Design review of a minibinder against a Pseudomonadota DNA breaking-rejoining protein

The starting design was a 68-residue minibinder that set two helices against a DNA breaking-rejoining protein from Pseudomonadota. Every structure and binding outcome described here was computed rather than measured.

Target sequence: MNKLISSILLAASLVSSPVFAQQSDSRQEVVQFQKGSTHASLKGQIKGYESVDYQVRARAGQSMTVDFKPSKSSAYINVLPPESEEALFVGSMSGNHYEGALPTDGVYRVRVYLMRNAARRNEVAKYSLSISVNSGQ

Starting design: QDISEYYNEQARQIILILRKFVAENSDPKKIGKYARRVFSKLIEESGSPIYAYLILKAKGLADLIFLQ

Backbone model:
Amino acid sequence: MNKLISSILLAASLVSSPVFAQQSDSRQEVVQFQKGSTHASLKGQIKGYESVDYQVRARAGQSMTVDFKPSKSSAYINVLPPESEEALFVGSMSGNHYEGALPTDGVYRVRVYLMRNAARRNEVAKYSLSISVNSGQ
Amino acid sequence: QDISEYYNEQARQIILILRKFVAENSDPKKIGKYARRVFSKLIEESGSPIYAYLILKAKGLADLIFLQ
């Protein structure tokens, strides 16, 4: 008699706070490279607790370069590997430029966000983002 | 004490990077400088020097900020 009523049901019993989900919405954007190109440039905007994951498919041994130019110093990027929430790069510690060899095949996420203190104040950041995926050098 | 309200995903990522830096370095001056940068970023994330310190203390890393 295996029951799955434990943790999941307890989480469901606290469903009285849907407002938090709306304040923490995360948008997923697939990065499209033009034919013959491995470079993409884009612009975006986030507000408050919003975040955007820019999805980039790549292979182990390739390298990725990311350049981030935000309108607010409280906006940052992280680079997350496939299937993991342990970041390869934490922009709040390492700055607005990432360059690194990619350890696994799959979908990498370049996550744009505001640090929580700025998010709490409902700040708005506009930005430009450049992403390149190159053969491993 | 109880840091759960302030120990979010971004604070966790910052702590993981500090642990990695400590594992990869043996120079106490470099470790201390990096830990003080981590402390500053945890203040920015939490909005509170007190909670930033409590996060480091709860993770056994607070003494690092005093290394010279």
């Amino acid at each position: 008699m295996n029951k799955l009523i434990s943790s999941i049901l307890l989480a469901a019993s606290l469903v009285s706070s849907p407002v938090f989900a709306q304040q923490s919405d995360s948008r997923q954007e697939v990065v499209q490279f033009q034919k013959g190109s491995t470079h993409a440039s884009l612009k975006g905007q986030i507000k408050g607790y919003e975040s955007v994951d820019y999805q980039v498919r790549a292979r182990a041994g390739q390298s990725m370069t990311v350049d981030f130019k935000p309108s607010k110093s409280s906006a940052y990027i992280n680079v997350l590997p496939p299937e993991s929430e342990e970041a390869l790069f934490v922009g709040s510690m390492s700055g607005n430029h990432y360059e690194g060899a990619l350890p696994t095949d799959g979908v990498y996420r370049v996550r744009v966000y505001l640090m929580r203190n700025a998010a709490r104040r409902n700040e708005v950041a506009k930005y430009s983002l450049s992403i390149s995926v190159n053969s491993g050098q | 004490q109880d840091i759960s309200e302030y120990y979010n995903e971004q604070a966790r990522q910052i702590i993981l990077i500090l642990r990695k830096f400590v594992a990869e370095n043996s120079d106490p001056k470099k470790i201390g400088k990096y830990a003080r940068r981590v402390f500053s970023k945890l203040i920015e994330e939490s909005g509170s020097p007190i909670y930033a310190y409590l996060i480091l203390k709860a993770k056994g890393l607070a003494d690092l900020i005093f290394l010279q």

From the binder's first helix, Gln10 hydrogen-bonded to target Asn78 and Tyr113, while Arg12 and Gln13 bonded to the backbone of the target loop spanning Glu85 to Ala87. Binder Ile14, Tyr34, Arg37, Val38 and Lys41 gathered around target Met93. Near the end of the second helix, Lys41 and Glu44 bonded to target Tyr76, and Glu45 lay against target Met115 and Arg116. Each step altered the parent sequence, meaning the best design at that point, and was compared with it.

1. Arg12Lys + Gln13His was predicted to diminish binding greatly. Both original residues had bonded to the backbone of target Glu85, and Gln13 also to that of target Ala87. The variant could not be placed reliably. Lysine and histidine can donate hydrogen bonds too, but their reach and geometry may not have suited this loop.

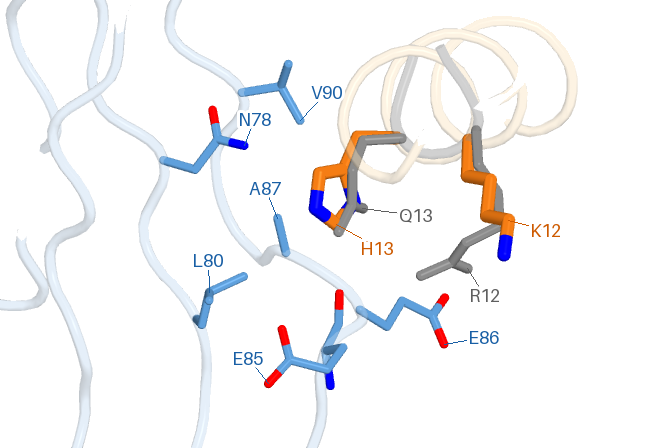
Arg12Lys + Gln13His near target Glu85, Glu86 and Ala87, with old side chains in gray, new ones in orange and target residues in blue. The close-ups each come from a single predicted structure, whose polar contacts are dashed; the text follows the consensus of the predictions, so the two can differ.

2. Gln10Met + Gln13Asp had a strongly negative predicted effect, leaving no dependable model of the complex. Methionine lacks the amide through which binder Gln10 had engaged target Asn78 and Tyr113. Aspartate is shorter than glutamine and would bring negative charge toward target Glu85 and Glu86. Either change could have been responsible.

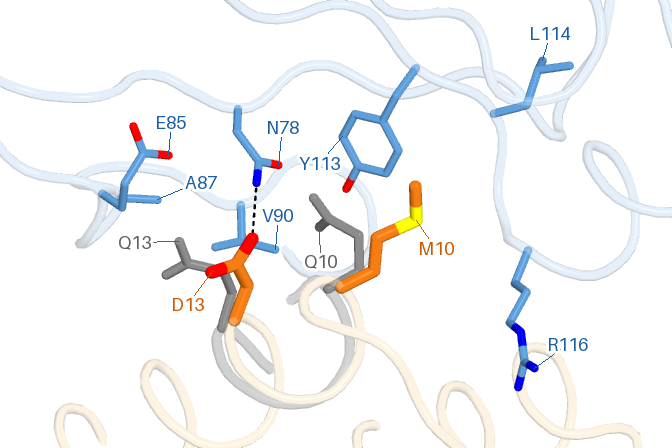
Gln10Met + Gln13Asp with target Asn78, Glu85, Ala87 and Tyr113.

3. For Arg37Phe + Glu45Pro, the predicted effect was large and negative, and the binder's position became uncertain. Phenylalanine could not supply the hydrogen bond from Arg37 to the target Met93 backbone. Proline removed the side chain that had met target Met115 and Arg116, and may also have distorted the second helix.

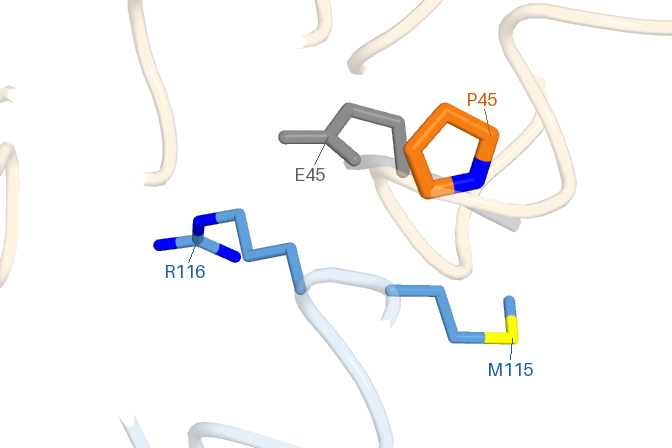
Glu45Pro beside target Met115 and Arg116.

4. Glu9Ser left predicted binding about the same and was not kept. Binder Glu9, in the first helix, had sat near the like charge of target Glu85, whereas serine made no lasting contact. Removing that apparent repulsion brought no clear benefit.

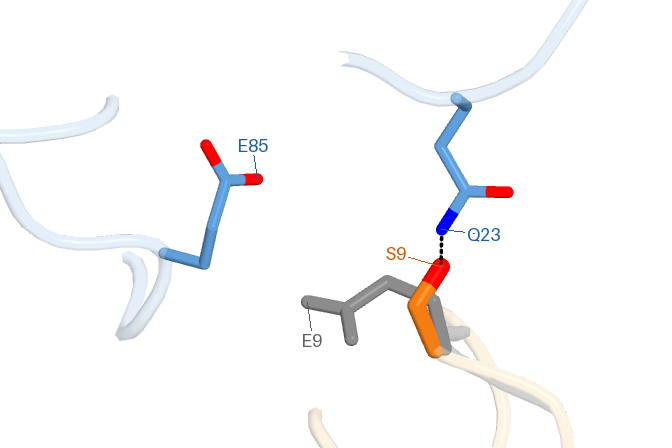
Glu9Ser with target Gln23 and Glu85.

5. Glu45Arg was predicted to diminish binding sharply. The glutamate had rested against target Arg116 and bonded to its backbone, and its replacement gave no trustworthy bound arrangement. The likely reason was that a hydrogen-bond acceptor had become a positively charged donor next to a positive target residue.

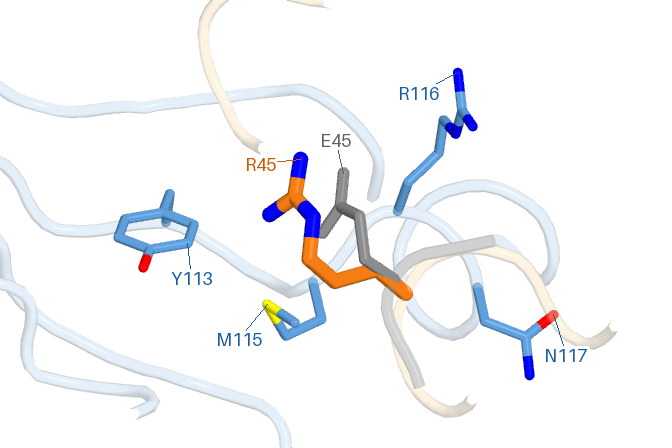
Glu45Arg overlaid on the earlier design's pose, near target Met115, Arg116 and Asn117.

6. The predicted effect of Gly47Gln was strongly negative. This glycine, in the loop after the second helix, had only grazed target Asn117, so its contacts did not explain why the binder could no longer be positioned with confidence. The loop may have needed a backbone conformation that glycine adopts more easily.

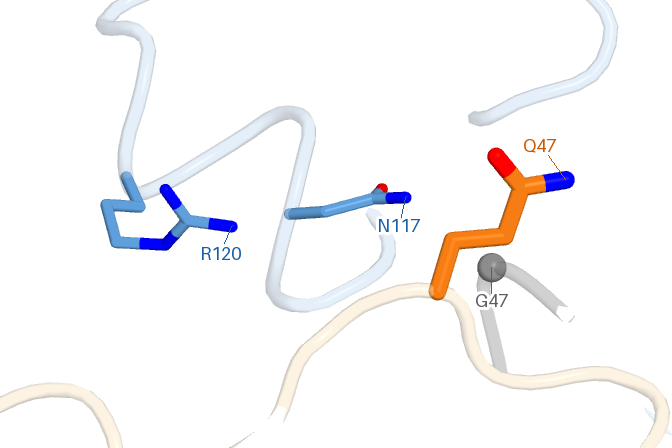
Gly47Gln near target Asn117 and Arg120.

7. Ile17Glu + Ser46Thr was predicted to boost binding and became the parent sequence. In the first helix, Glu17 kept the isoleucine's contact with target Val90 and also reached target Met93, while binder Gln13 gained contact with Val90. At the end of the second helix, Ser46 had only brushed target Arg116 and Arg120, whereas Thr46 bonded to Arg120 through its backbone. Threonine may have seated the helix end better, but neither change was tested alone.

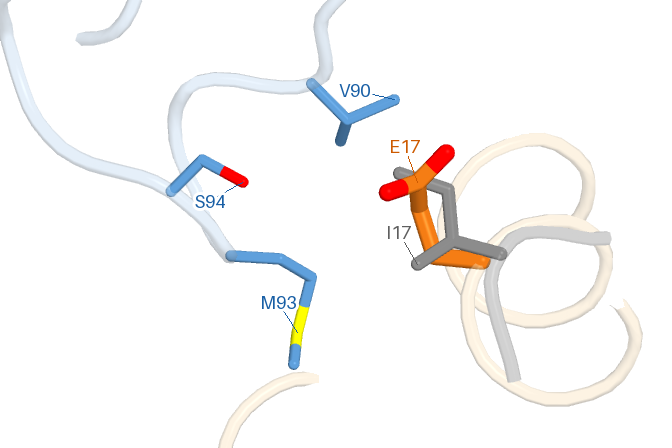
Ile17Glu with target Val90, Met93 and Ser94.

8. Asn8Glu + Lys41Ile greatly diminished predicted binding. Binder loop position 8 lost its faint contact with target Arg116. Ile41 lay against target Ser92, Met93 and Met115 but could not keep the lysine's hydrogen bond to target Tyr76. The binder also shifted: its Ile3 and Tyr7 met target Tyr49, and Tyr7 bonded to the target Leu114 backbone. Meanwhile it lost the bonds from Gln10 to target Tyr113 and from Arg12 to target Glu85, along with the parent's salt bridge between Glu9 and target Arg111.

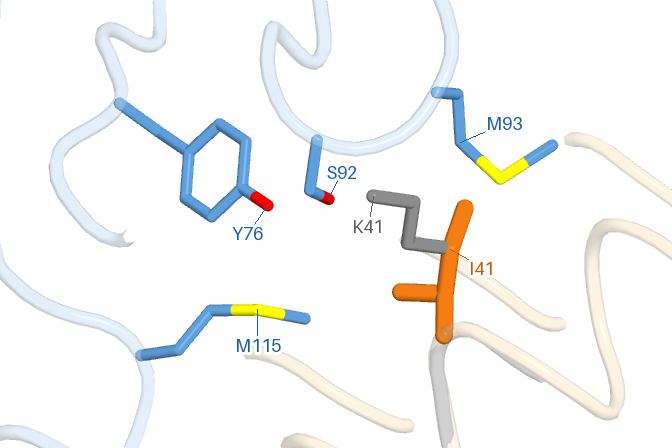
Lys41Ile among target Tyr76, Ser92, Met93 and Met115.

9. Glu44Tyr + Glu45Ile had a large negative predicted effect, with no credible placement on the target. In the parent, Glu44 had bonded to target Tyr76 and the Asn117 backbone, and Glu45 had formed hydrogen bonds and a salt bridge with target Arg116. Two uncharged, more hydrophobic side chains probably fitted this polar network poorly.

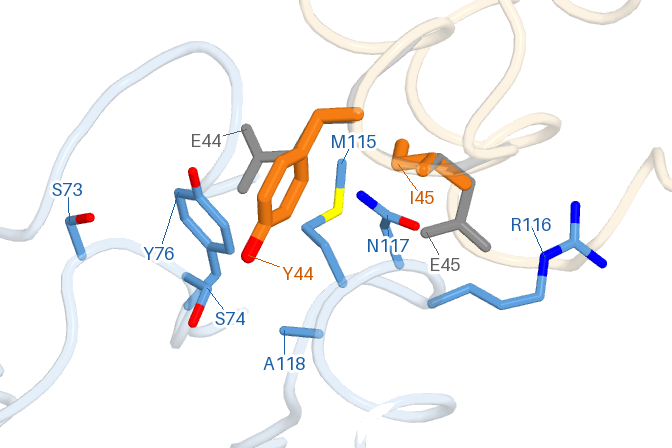
Glu44Tyr + Glu45Ile overlaid on the earlier design's pose, with target Tyr76, Met115, Arg116 and Asn117.

10. With Arg12Ala + Lys20Arg, binding was predicted to diminish substantially. Alanine gave up the bond to the target Glu85 backbone. Further along the first helix, where Lys20 had made no persistent contact, Arg20 only skimmed target Ala87 and Leu88. Binder Glu44 also stopped resting against target Tyr76, and Thr46 lost its bond to target Arg120, suggesting that the disturbance reached the second helix.

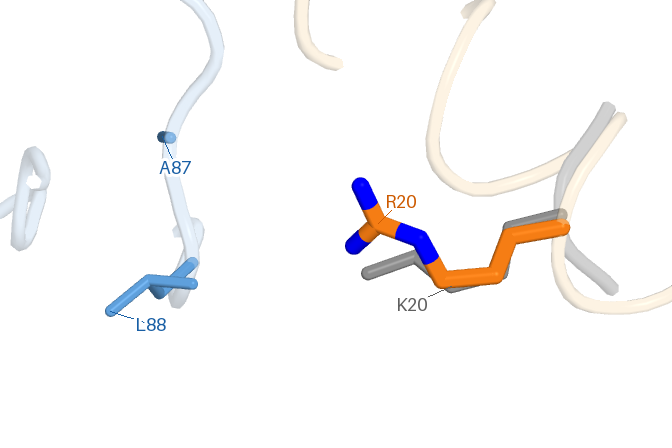
Lys20Arg beside target Ala87 and Leu88.

11. The predicted effect of Arg37Lys was roughly neutral, so the parent sequence stayed. Like arginine, lysine lay against target Met93 and bonded to its backbone, as might be expected of another long side chain ending in a donor. Elsewhere, binder Gln10 gained a bond to target Ser92, and Glu9 lost its salt bridge to target Arg111.

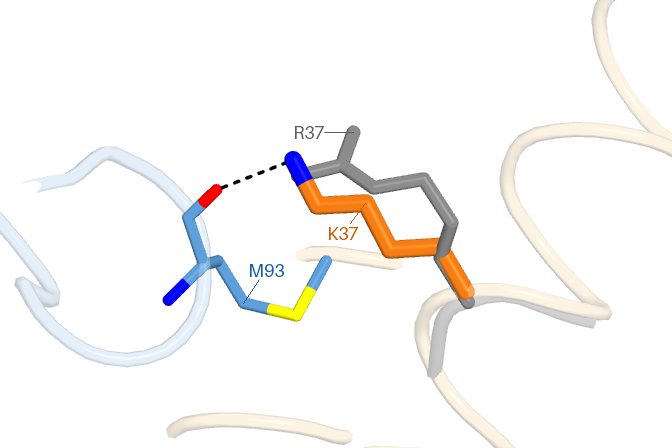
Arg37Lys next to target Met93.

12. Tyr6Phe + Lys41Ile was predicted to diminish binding. Binder loop position 6 lost its backbone bond to target Arg116. Ile41 still touched target Ser92 and Met93, but target Tyr76 lost its hydrogen bonds with both binder positions 41 and 44. Together with step 8, this suggested that the lysine's polar tip mattered, although Lys41Ile was never tested alone.

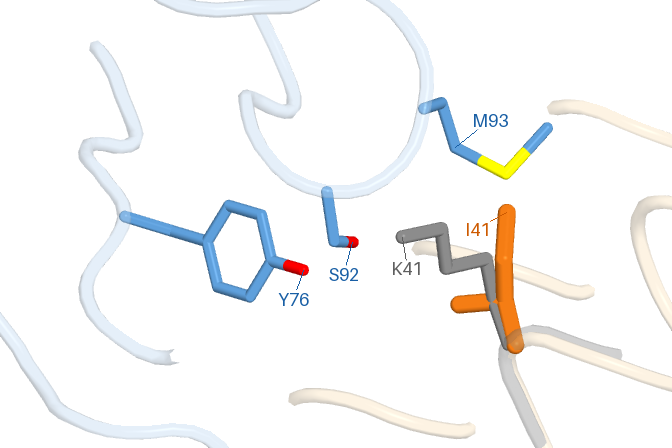
Lys41Ile with target Tyr76, Ser92 and Met93.

13. Arg12Pro had a strongly negative predicted effect, and no reliable complex emerged. Proline could not replace the arginine's bond to the target Glu85 backbone. Having no backbone amide hydrogen, it may also have destabilized the first helix between binder Gln10 and Gln13.

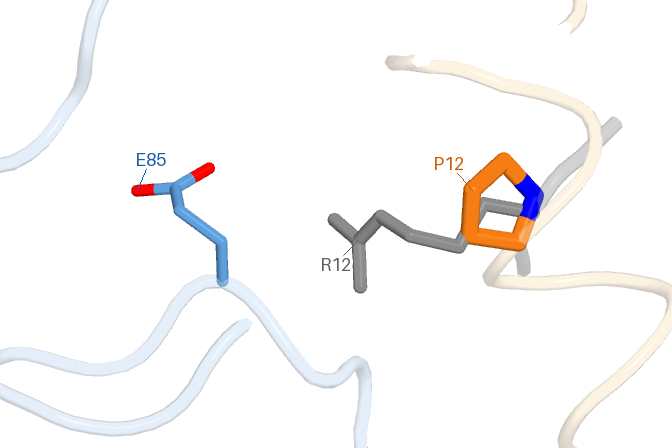
Arg12Pro overlaid on the earlier design's pose, beside target Glu85.

14. Ile14Leu had a positive predicted effect and was carried forward. Both side chains touched target Met93 from the first helix. Binder Lys41 gained contact with target Met115, while Gln13 lost contact with target Val90 and Glu17 with target Met93. Leucine branches farther from the backbone and generally favors helices more than isoleucine does, so a better fit or a steadier helix may explain the gain.

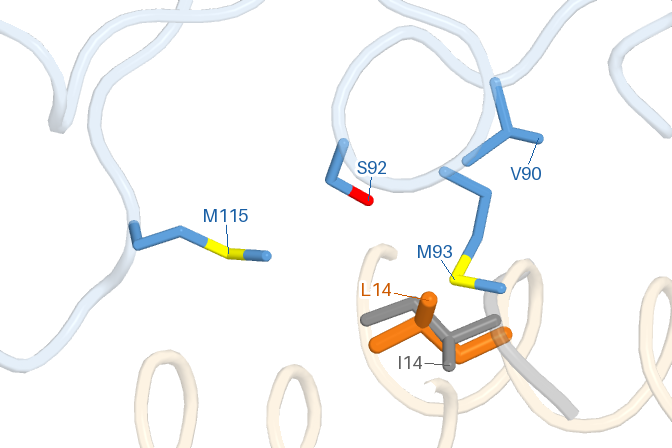
Ile14Leu among target Val90, Ser92, Met93 and Met115.

15. Tyr34Leu was predicted to diminish binding severely, and the binding mode became uncertain. The tyrosine had lain against target Met93 from the second helix. Aromatic rings often pair well with methionine, and the smaller leucine offered neither the ring nor its hydroxyl, either of which may have mattered.

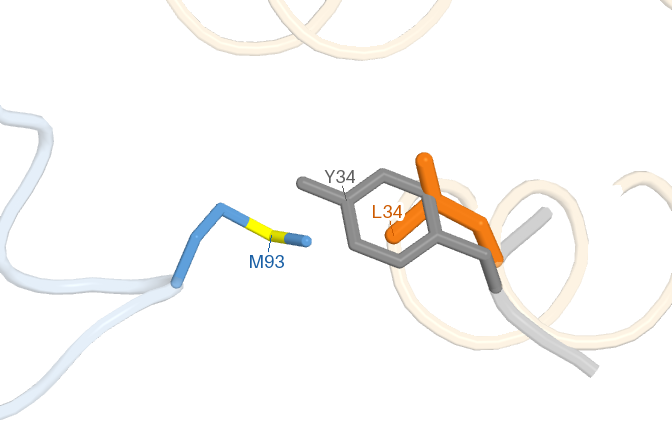
Tyr34Leu beside target Met93.

16. Asn8Ser + Arg37Lys was predicted to boost binding, and both changes entered the parent sequence. Ser8 touched target Arg116 as asparagine had, and Lys37 preserved the arginine's interactions with target Met93, so the contacts did not explain the gain. The neutral result in step 11 pointed toward the serine, but that comparison predated Ile14Leu.

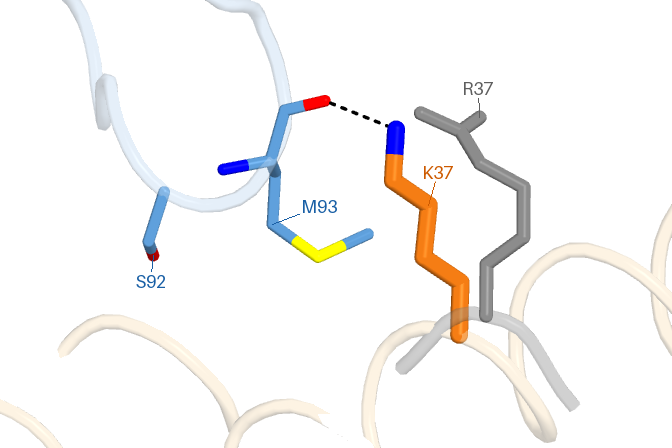
Arg37Lys with target Ser92 and Met93.

17. For Tyr34Phe + Glu45Asp, the predicted effect was strongly negative, with no well-defined bound position. Phenylalanine kept the ring that had met target Met93 but dropped the hydroxyl. Aspartate kept the charge but, being one carbon shorter, may not have reached the target Arg116 backbone. The two effects could not be separated.

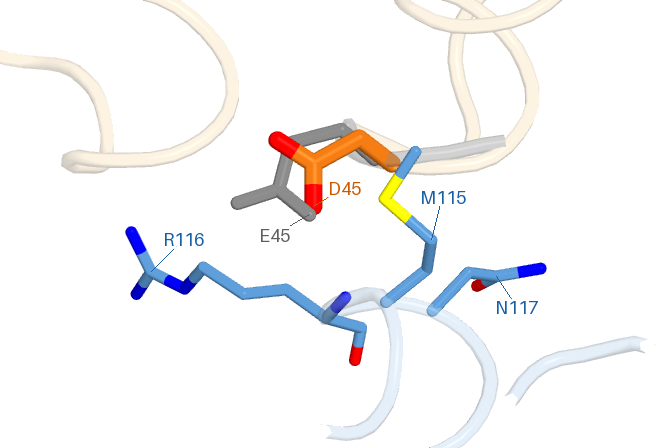
Glu45Asp overlaid on the earlier design's pose, near target Met115, Arg116 and Asn117.

18. Ser4Glu + Glu45Lys was predicted to diminish binding greatly, and the variant could not be seated convincingly. Binder Ser4, in a loop, had no stable contact to lose, whereas Glu45 had engaged target Met115, Arg116 and Asn117. Given step 5, charge reversal at position 45 was the likelier cause.

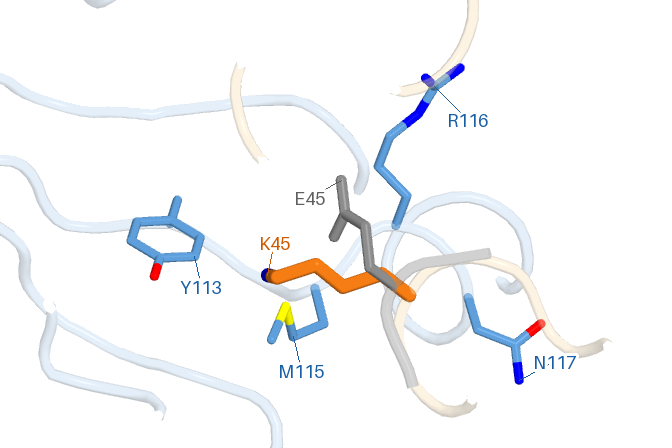
Glu45Lys overlaid on the earlier design's pose, with target Tyr113, Met115, Arg116 and Asn117.

The best design came from step 16 and carried Asn8Ser + Ile14Leu + Ile17Glu + Arg37Lys + Ser46Thr. It was predicted to bind far better than the starting design, and its interface was modelled with confidence.

Final design: QDISEYYSEQARQLILELRKFVAENSDPKKIGKYARKVFSKLIEETGSPIYAYLILKAKGLADLIFLQ

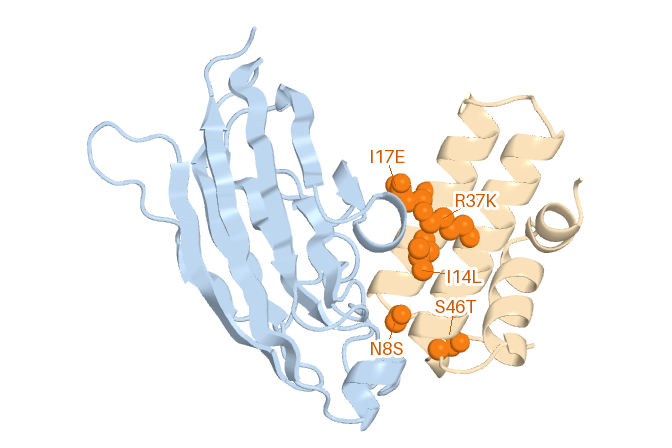
The whole final complex, with the target in pale blue, the binder in pale orange and side chains that differ from the start as orange spheres.

Overall, the predictions favored a binder that surrounded target Met93 and made polar contacts on either side. Around that methionine, they preferred leucine to isoleucine at binder position 14 and tyrosine to leucine at 34, and accepted either lysine or arginine at 37. In the first helix, they favored keeping the hydrogen-bonding side chains of Gln10, facing target Asn78 and Tyr113, and of Arg12 and Gln13, facing the target's Glu85 loop. In the second, they favored Lys41 and Glu44 as polar partners for target Tyr76, the acidic Glu45 beside target Arg116, and glycine at loop position 47. Several of these preferences rested on paired changes, as did the support for binder Ser8, Glu17 and Thr46, while position 9 tolerated serine. The predictions argued against proline at helical contact positions, against removing the hydrogen-bonding groups above, and against replacing binder Glu45, for which the clearest evidence came from putting a positive charge there.